# A nanobody against riboflavin synthase

Target, riboflavin synthase from the PVC group: MFTGIVEETGEIISFAEGAESWRLVIRAERVLSDLGIGDSLACNGCCLTVVEIQGNQLSFDLLDETVRLTSLAGLQPGDLINLERSLAANGRFGGHVVSGHVDATGEILVFEERGKNHYLKIRTPAEFRQYLIYKGSIAIDGMSLTVAEVHDDSLAVWLIPHTLEITNLRNRRAGEIVNLEFDLLAKYVERMLAAKEQ

Starting binder, a 122-residue nanobody: QVQLQESGGGLVQAGDSLRLSCTTSGSTRRIFSIGWFRQAPGEEREFGASIIWDGSTYYADSVKGRFTISRDNAKNTVYLQMNSLKAEDTAVYYCAAGLNRRIRDADAYNYWGQGTQVTVSS

Computed backbone of the complex, before any changes:
């Protein structure tokens, strides 16, 4: 389980298809301090299991399904990737409940400075519209963000400069694809309402 | 290496429909997106549409609602269905394969077909 508070960006070293799975190798710094083989790490909001640590490099094995359903397929060497360790039992809960299971991808439609802050508008799949709540939470590439606008096929958020400095957003632009995880609470409410209609 | 071959271009009248095909071959497992771009004489290549790994589709505003991109994985073929064609749609149409998450920028696409001419007479 994660909170959507990105700790640092890593750098993609390699991403290649092997015989049975895909191998992702990244360079990291801060998250290495208490991370071991078998631990979970959110990588652009996708929960991955560490299978190897070599110096400042972490390796993960990914199933074809994970690659197919996320923007991870488009990662190239040198790309920045948002990293978050799983929540420690005594840790602070700074964002919202983020499972690390990506629901869909979206496209950055608008990303621009407006005054002291930045405006980010994301195209979202229409079938997920019911999970978007004004002033509710969403995870975008693993970043817990507050929904400022809800439209039929998009959402918008406001970003303070600190968020750009510590996340992969410092290198993002309109036309790029990001991972989306909708609020788990909204999914449970939908299931409970569907069961009530039985 | 990825090879792309376009087909289906031709001369049509305004209001007509045309379907372009792009067949991919080679090392296709790392392809993130297949996109259609177009280039009129004297202009830069312009984004038209793309389809990405997860099946999501994206369109330029100038063609949204008129063009539909689709994919047949069994045939390694991506289609561009172009309806309600206008004279300003006249261009050489290129398909391209991209390996990264930048789906609208021609400079981000790694492999290109040779192009097929589409001419729309008014």
């Amino acid at each position: 389980m994660f909170t959507g508070i990105v700790e640092e960006t890593g750098e993609i070293i390699s991403f290649a298809e092997g015989a049975e799975s895909w191998r992702l190798v990244i360079r990291a710094e801060r998250v290495l301090s208490d991370l071991g083989i078998g631990d979970s790490l959110a990588c652009n909001g996708c929960c991955l299991t560490v299978v190897e640590i070599q110096g400042n490099q972490l390796s993960f094995d990914l199933l074809d399904e994970t690659v197919r359903l996320t923007s991870l397929a488009g990662l190239q060497p040198g790309d920045l990737i948002n990293l978050e360790r799983s929540l420690a039992a005594n840790g602070r809960f700074g964002g919202h409940v983020v499972s690390g299971h990506v629901d869909a991808t979206g496209e950055i439609l608008v990303f621009e400075e407006r005054g002291k802050n930045h405006y980010l508008k994301i195209r979202t799949p229409a079938e997920f519209r019911q999970y978007l709540i004004y002033k509710g939470s969403i995870a975008i590439d693993g970043m817990s963000l507050t929904v400022a606008e809800v439209h039929d096929d998009s959402l918008a958020v406001w970003l303070i400069p600190h968020t750009l400095e510590i996340t992969n957003l410092r290198n993002r632009r309109a036309g790029e694809i990001v991972n989306l995880e909708f609020d788990l609470l909204a999914k449970y409410v939908e299931r409970m309402l569907a069961a009530k209609e039985q | 290496q990825v090879q792309l071959q376009e087909s289906g271009g031709g001369l049509v009248q305004a209001g007509d429909s045309l379907r372009l095909s792009c067949t991919t071959s080679g090392s296709t497992r790392r392809i993130f997106s297949i996109g259609w771009f177009r280039q009129a004489p004297g202009e830069e290549r312009e984004f038209g549409a793309s389809i990405i790994w997860d099946g999501s589709t994206y369109y330029a505003d100038s063609v949204k609602g008129r063009f539909t991109i689709s994919r047949d994985n069994a045939k390694n073929t991506v289609y561009l269905q172009m309806n309600s064609l206008k004279a300003e749609d006249t261009a050489v149409y290129y398909c391209a394969a991209g390996l990264n998450r930048r789906i609208r920028d021609a400079d981000a696409y790694n492999y290109w077909g040779q192009g097929t001419q589409v001419t729309v007479s008014s």

Residues are numbered sequentially along each chain, not by an antibody scheme. All structures and outcomes here are computed rather than measured, so each effect on binding is a prediction.

The site spans a largely helical stretch of the target from Asp64 to Gln76 and the strands beside it. One group of strand residues comprises target Phe15, Glu17 and Trp22; another comprises target Thr105, Glu107, Arg123 and Gly175 to Ile177, near a loop bearing Arg172 and Arg173. All three binding loops of the nanobody, CDR1, CDR2 and CDR3, touch this surface. The starting design is the first running best.

## Salt bridges and aromatic contacts

The predicted effect of Trp53→Asp/Arg104→Tyr is a large drop in target engagement relative to the running best. In the starting binder, Trp53 of CDR2 rests against target Val67, Arg68 and Ala73, while Arg104 of CDR3 forms a salt bridge with target Glu107. The variant cannot be placed reliably, so its contacts are unknown. Losing either the broad ring or the charge pair could be responsible.

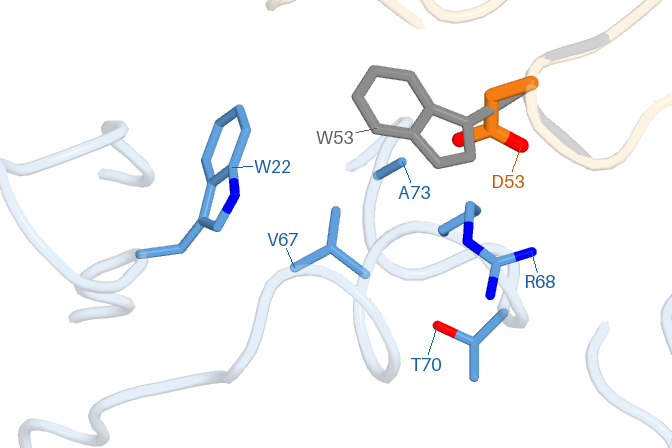
Trp53→Asp laid onto the earlier design's pose, with the old side chain gray, the new one orange and target residues, including Val67, Arg68 and Ala73, blue. These views use one predicted model apiece and draw its polar contacts as dashes; some don't hold up in repeat predictions, and the text doesn't count them.

With Arg29→Leu introduced, the predicted affinity of the binder falls sharply. Arg29 in CDR1 lies along target Glu17 and forms salt bridges with both that residue and target Asp64. Leucine offers hydrocarbon surface but no charge, and the variant has no dependable modelled position. This acidic patch probably needs a positive partner.

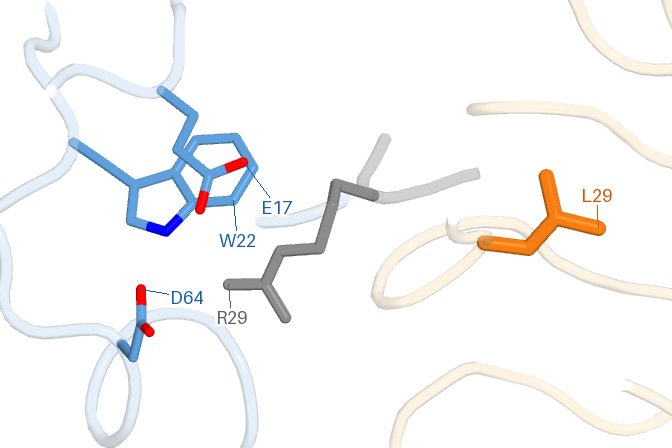
Arg29→Leu laid onto the earlier design's pose, beside target Glu17, Trp22 and Asp64.

Carrying Phe32→Val/Arg104→Asp, the nanobody is expected to be a far weaker binder than the running best. Phe32 in CDR1 covers target Ser71, Ala73, Gly74 and Ile177, where small residues let a flat ring approach the backbone. Valine has less reach, and aspartate at binder position 104 would face target Glu107 with a like charge. Both are plausible penalties, but no reliable complex emerges and their shares cannot be separated.

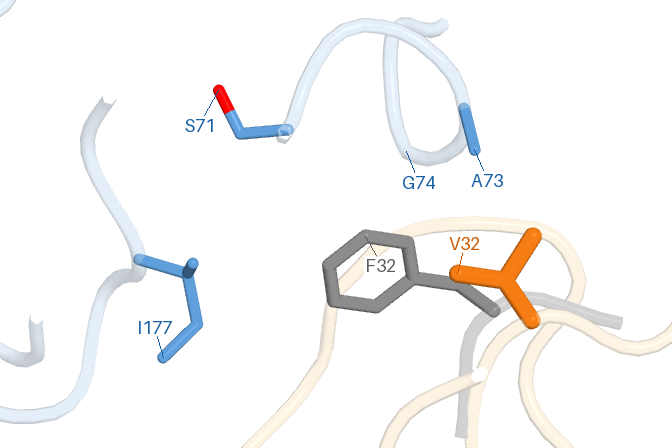
Phe32→Val laid onto the earlier design's pose, with target Ser71, Ala73, Gly74 and Ile177.

## Along CDR3

Once Leu99→Trp is in place, the binder is predicted to hold the target more loosely. Binder Leu99 hydrogen-bonds through its backbone to target Gln76. Tryptophan could in principle make the same bond, so its bulk may instead disturb how the loop sits. The variant's placement is too uncertain to confirm this.

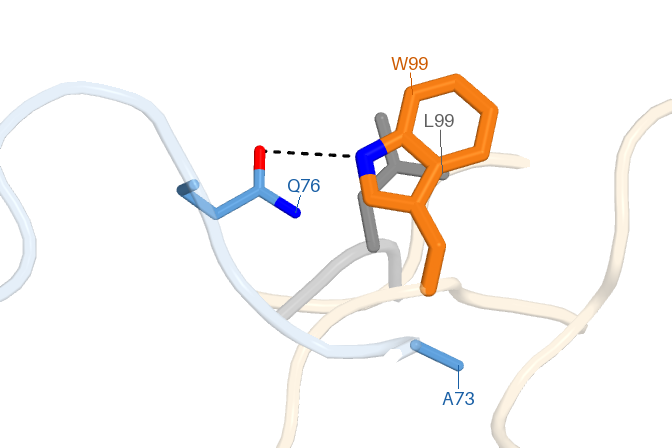
Leu99→Trp beside target Ala73 and Gln76.

With Asn100→Ser, the modelled complex stays about as stable as before. Serine touches target Gln76 as asparagine does, and a salt bridge appears elsewhere, between binder Asp105 and target Arg173, without a net benefit. Either small polar side chain seems adequate here, and the running best keeps Asn100.

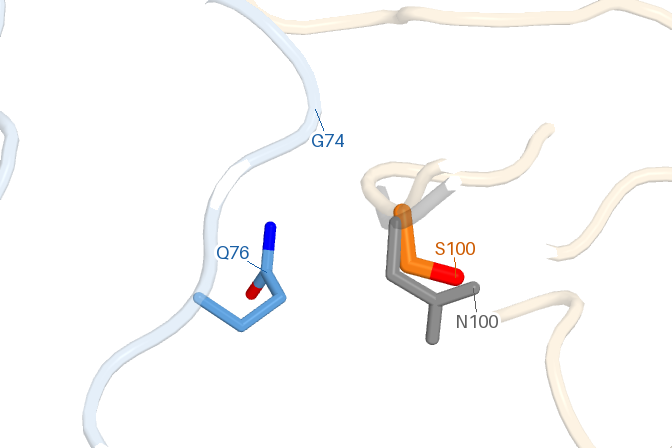
Asn100→Ser beside target Gly74 and Gln76.

Upon Arg102→Gly, the complex is predicted to form far less readily. Binder Arg102 sits near the like charge of target Arg173, but it also leans against target Glu176. The glycine variant finds no well-defined position on the target. Lost packing and a more flexible loop may outweigh any relief from repulsion.

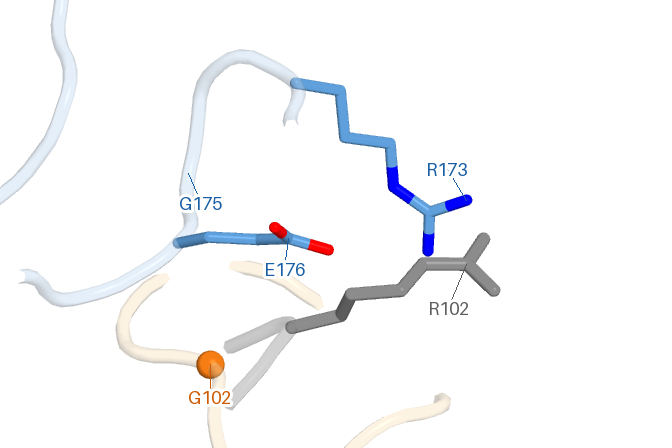
Arg102→Gly with target Arg173, Gly175 and Glu176.

The computed effect of Ser33→Val/Arg101→Leu is a large gain in target engagement, and this variant becomes the running best. Binder Arg101 contacts target Ser71, Gly74 and Ile177 while holding its charge close to target Arg172. Leucine removes that repulsion, still lies against target Ser71 and Gly74, keeps the backbone hydrogen bond to target Ile177 and adds one to Gly74. Elsewhere, binder Trp53 gains contact with target Trp22, and binder Ile103 and Arg104 with target Glu107, while binder Asn100 leaves target Gln76.

Position 33 in CDR1 makes no steady target contact as either serine or valine. Leu101 therefore offers the more direct explanation, although Val33 could contribute by shaping its loop. Both mutations are carried forward.

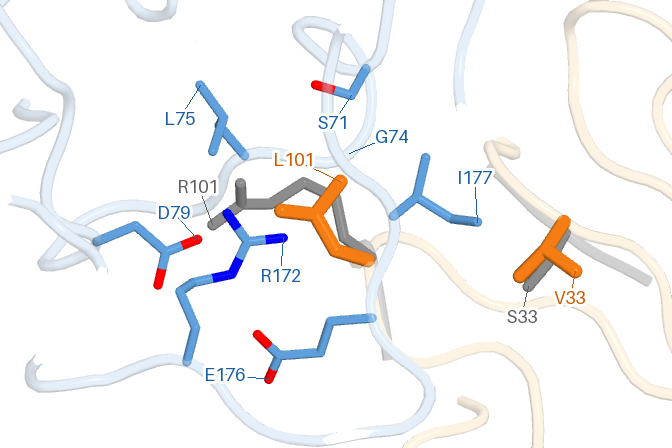
Ser33→Val/Arg101→Leu with target residues including Ser71, Gly74, Arg172 and Ile177.

## CDR2 near target Thr105 and Arg68

With Ser56→Asp introduced, computed affinity falls. Both the old and the new binder residue only graze target Thr105, so the contacts do not explain the loss.

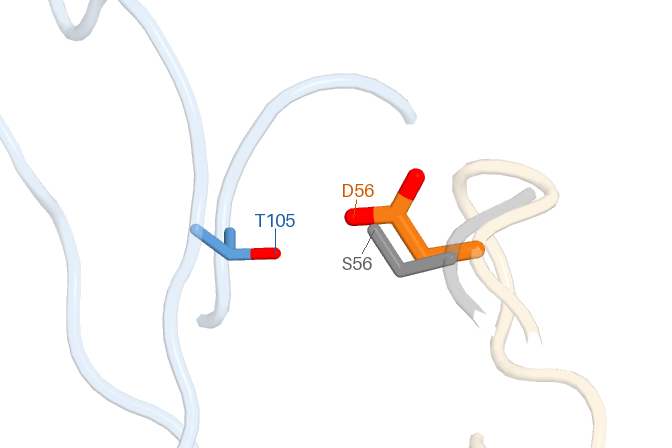
Ser56→Asp near target Thr105.

Carrying Trp53→Pro, the nanobody is predicted to be a stronger binder, and it becomes the running best. The tryptophan touches target Trp22, Arg68 and Ala73, whereas proline touches only Arg68; binder Arg30 also gains packing against target Phe15. A large ring thus appears unnecessary at position 53. Proline restricts the backbone and may hold CDR2 in a shape that suits the site.

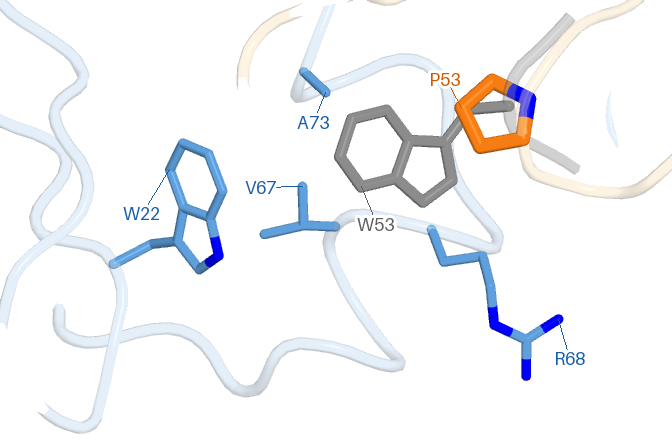
Trp53→Pro with target Trp22, Val67, Arg68 and Ala73.

## The surface around target Gly74 and Ile177

Once Phe32→Leu is made, the binder is expected to bind much more loosely. The phenylalanine ring spans target Ser71, Ala73, Gly74 and Ile177, and with leucine no trustworthy arrangement of the complex is found. This single mutation suggests that hydrophobicity is not enough, and that the size and flatness of the ring matter.

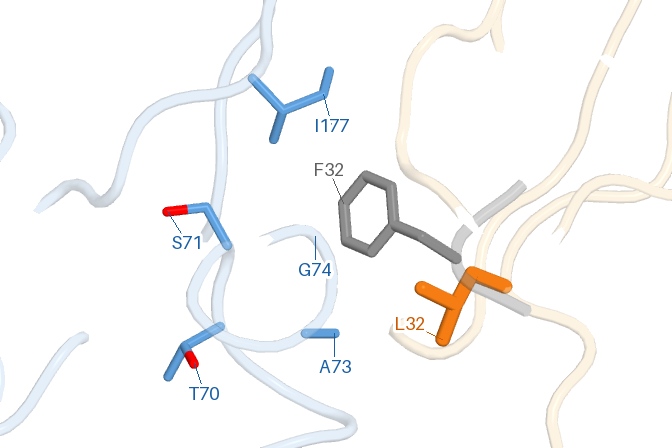
Phe32→Leu with target Thr70, Ser71, Ala73, Gly74 and Ile177.

Owing to Ile52→Ser, the modelled complex weakens. Ile52 in CDR2 makes a nonpolar contact with target Ile177, whereas serine has no persistent partner. Binder Arg30 also loses its packing against target Phe15. A short polar side chain probably leaves target Ile177 less well covered.

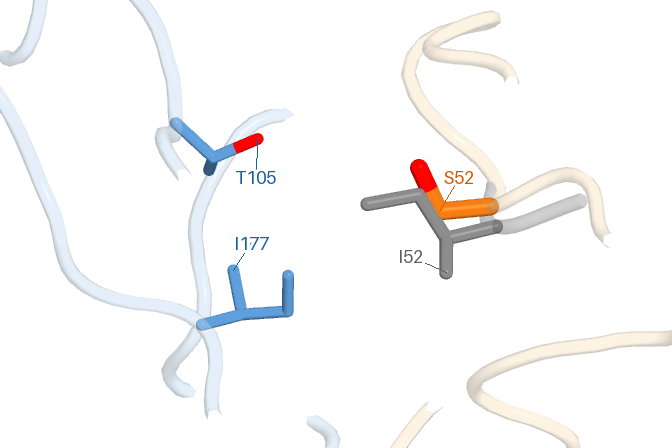
Ile52→Ser with target Thr105 and Ile177.

Upon Leu101→Ser, the complex is expected to form less readily. In the running best, Leu101 nestles against target Ser71, Gly74, Leu75 and Glu176, with backbone hydrogen bonds to target Gly74 and Ile177. Serine merely touches Ile177 and loses those bonds, while binder Arg104 comes near the like charge of target Arg123. Being uncharged therefore seems insufficient at position 101, where nonpolar bulk may help seat the backbone.

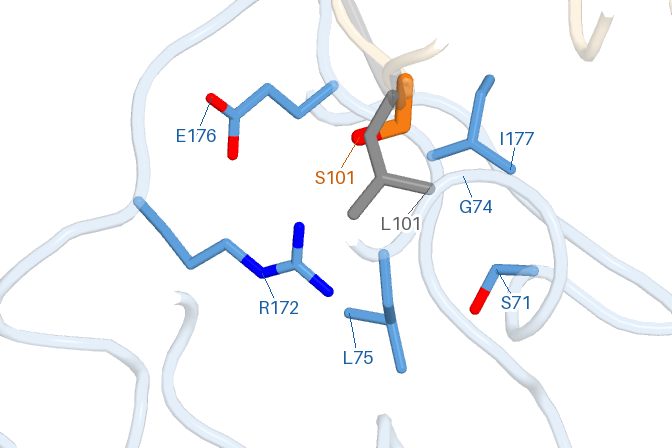
Leu101→Ser with target residues including Ser71, Gly74, Leu75, Glu176 and Ile177.

For Phe32→Trp/Tyr58→Leu, predicted target engagement is greatly reduced relative to the running best. Binder Trp32 hydrogen-bonds to the backbone of target Val67, Arg68 and Thr70 but no longer covers target Gly74. In CDR2, Leu58 keeps the tyrosine's contacts with target Glu107 and Arg123 but misses target Ile177.

Elsewhere, binder Leu99 gains contact with target Trp22 and Ala73, and binder Lys64 approaches the like charge of target Arg123. Binder Arg30 loses its packing against target Phe15 and its hydrogen bonds to target Ala73 and Leu75. The new contacts apparently fail to compensate for the disturbed ones, although neither mutation can be blamed alone.

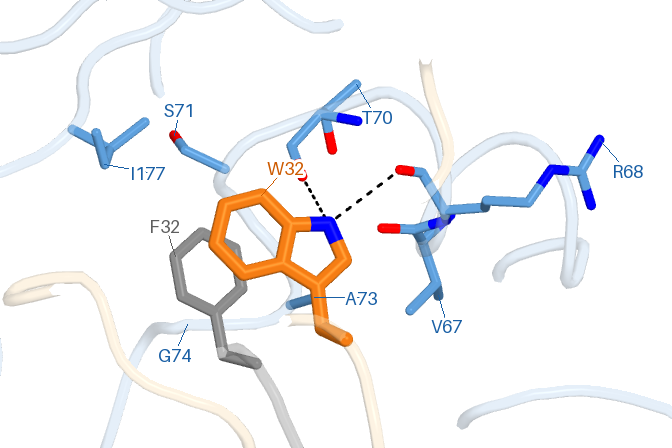
Phe32→Trp with target residues including Val67, Arg68, Thr70, Gly74 and Ile177.

## CDR2 against the target helix

With Val33→Thr/Pro53→Ser introduced, predicted affinity holds about steady, and the running best is unchanged. Binder position 33 still has no lasting target contact. Ser53 stays against target Arg68 and adds a hydrogen bond to its backbone. That bond may offset changes elsewhere: binder Arg30 loses its packing with target Phe15 and its bond to target Ala73, binder Thr57 loses its backbone bond to target Arg123, and binder Lys64 nears that same arginine.

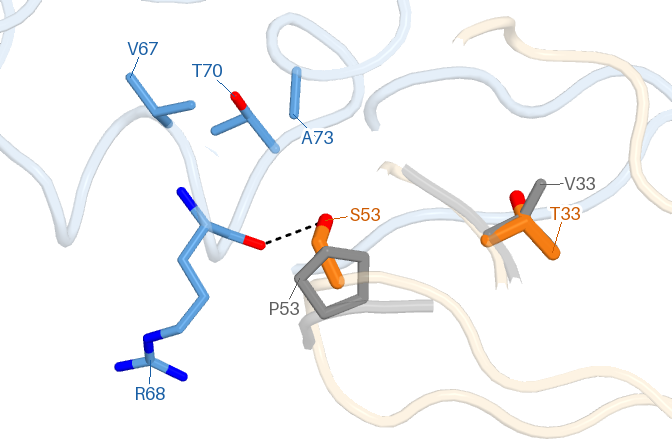
Val33→Thr/Pro53→Ser with target Val67, Arg68, Thr70 and Ala73.

Carrying Pro53→Val, the nanobody is predicted to be a much weaker binder than the running best. Valine still touches target Arg68, but the CDR1 contacts rearrange. Binder Arg29 gains a hydrogen bond to the backbone of target Gly18, and binder Phe32 reaches target Trp22 and Val67. Binder Arg30 loses its packing with target Phe15 and its bonds to target Ala73 and Leu75. Valine branches close to the backbone and may disfavor a loop shape open to proline and serine, though the local contact alone does not explain so large a loss.

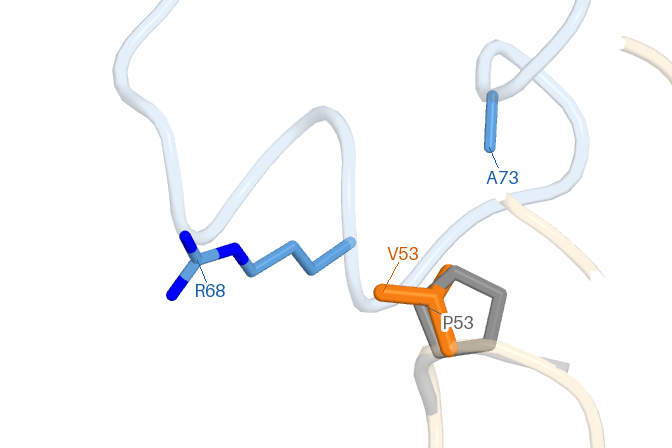
Pro53→Val with target Arg68 and Ala73.

Once Asp54→Gly/Leu99→Val is introduced, the binder is computed to hold the target far more loosely. Binder Asp54 touches target Leu69, hydrogen-bonds to target Thr105 and shares a backbone hydrogen bond with target Arg68. Glycine preserves only the backbone bond. In CDR3, Val99 retains the bond to target Gln76 and adds packing there. The contacts point to the missing aspartate side chain as the likelier cause, but neither mutation is tested alone.

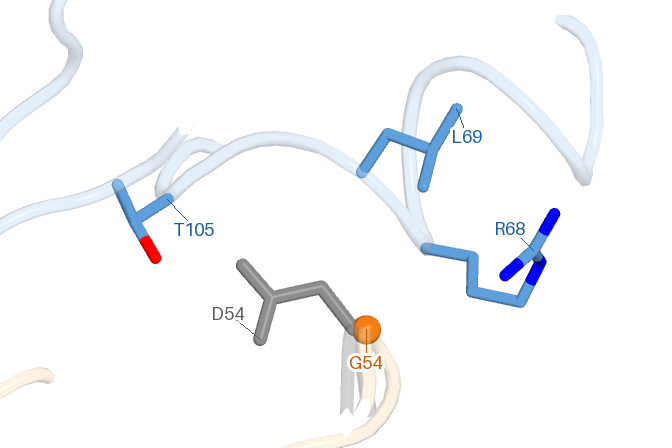
Asp54→Gly with target Arg68, Leu69 and Thr105.

## CDR1 near target Phe15 and Trp22

With Arg30→Lys, the predicted complex remains about as strong as before, and the running best keeps arginine. Binder Arg30 hydrogen-bonds to the backbone of target Phe15, Ala73 and Leu75 and lies against target Phe15 and Trp22. Lysine only brushes Trp22, so the contacts do not account for the unchanged outcome. The arginine's bonds may contribute less than they appear to, which cautions against blaming their loss for the decline of other variants.

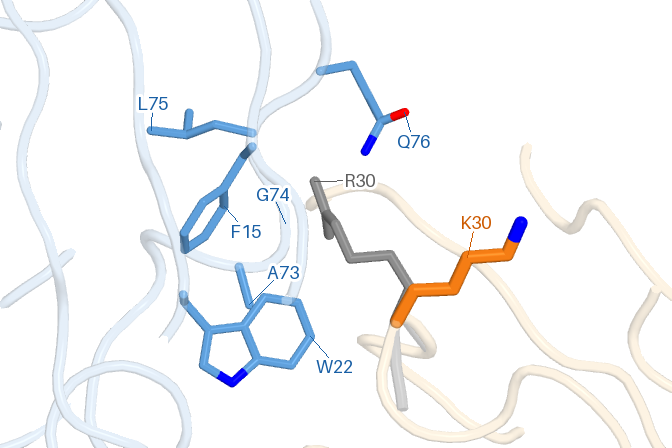
Arg30→Lys with target residues including Phe15, Trp22, Ala73 and Leu75.

## The whole interface

The best design overall carries Ser33→Val/Trp53→Pro/Arg101→Leu. It is predicted to bind far better than the starting design, and its interface is modelled with confidence.

Final binder: QVQLQESGGGLVQAGDSLRLSCTTSGSTRRIFVIGWFRQAPGEEREFGASIIPDGSTYYADSVKGRFTISRDNAKNTVYLQMNSLKAEDTAVYYCAAGLNLRIRDADAYNYWGQGTQVTVSS

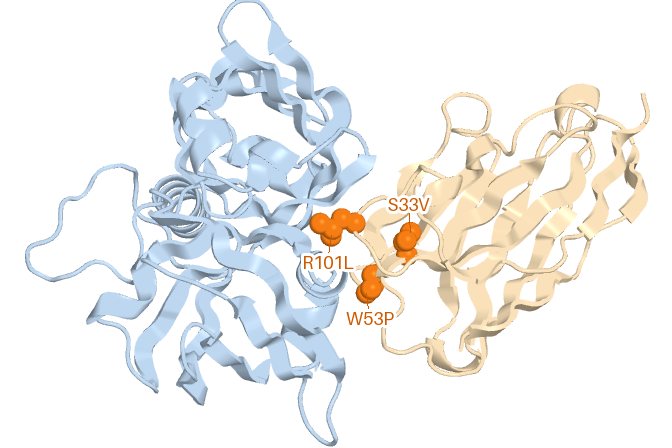
The final complex, with the target pale blue, the binder pale orange and the side chains that differ from the start shown as orange spheres.

The predictions favor a binder that covers the surface around target Ser71, Gly74 and Ile177 with well-fitting nonpolar side chains: phenylalanine at position 32, isoleucine at 52 and leucine at 101. Binder Tyr58 and Ile103 also contact target Ile177, though neither is tested alone. Backbone hydrogen bonds from binder residues 101 and 103 tie CDR3 to the target strand.

Around this center, the predictions favor arginine at binder position 29, facing target Glu17 and Asp64, and proline at 53, with serine a possible alternative. They also support keeping binder Asp54 for target Thr105 and binder Arg104 for target Glu107, although that evidence comes only from paired mutations. Binder positions 30 and 100 tolerate the conservative changes tried.

The changes to avoid in the binder, on these predictions, are leucine at 29 or 32, serine at 52 or 101, valine at 53, aspartate at 56, tryptophan at 99 and glycine at 102. A positive charge at position 101, beside target Arg172, also appears unfavorable. Where like charges meet, the models favor a replacement that preserves the packing of the original side chain.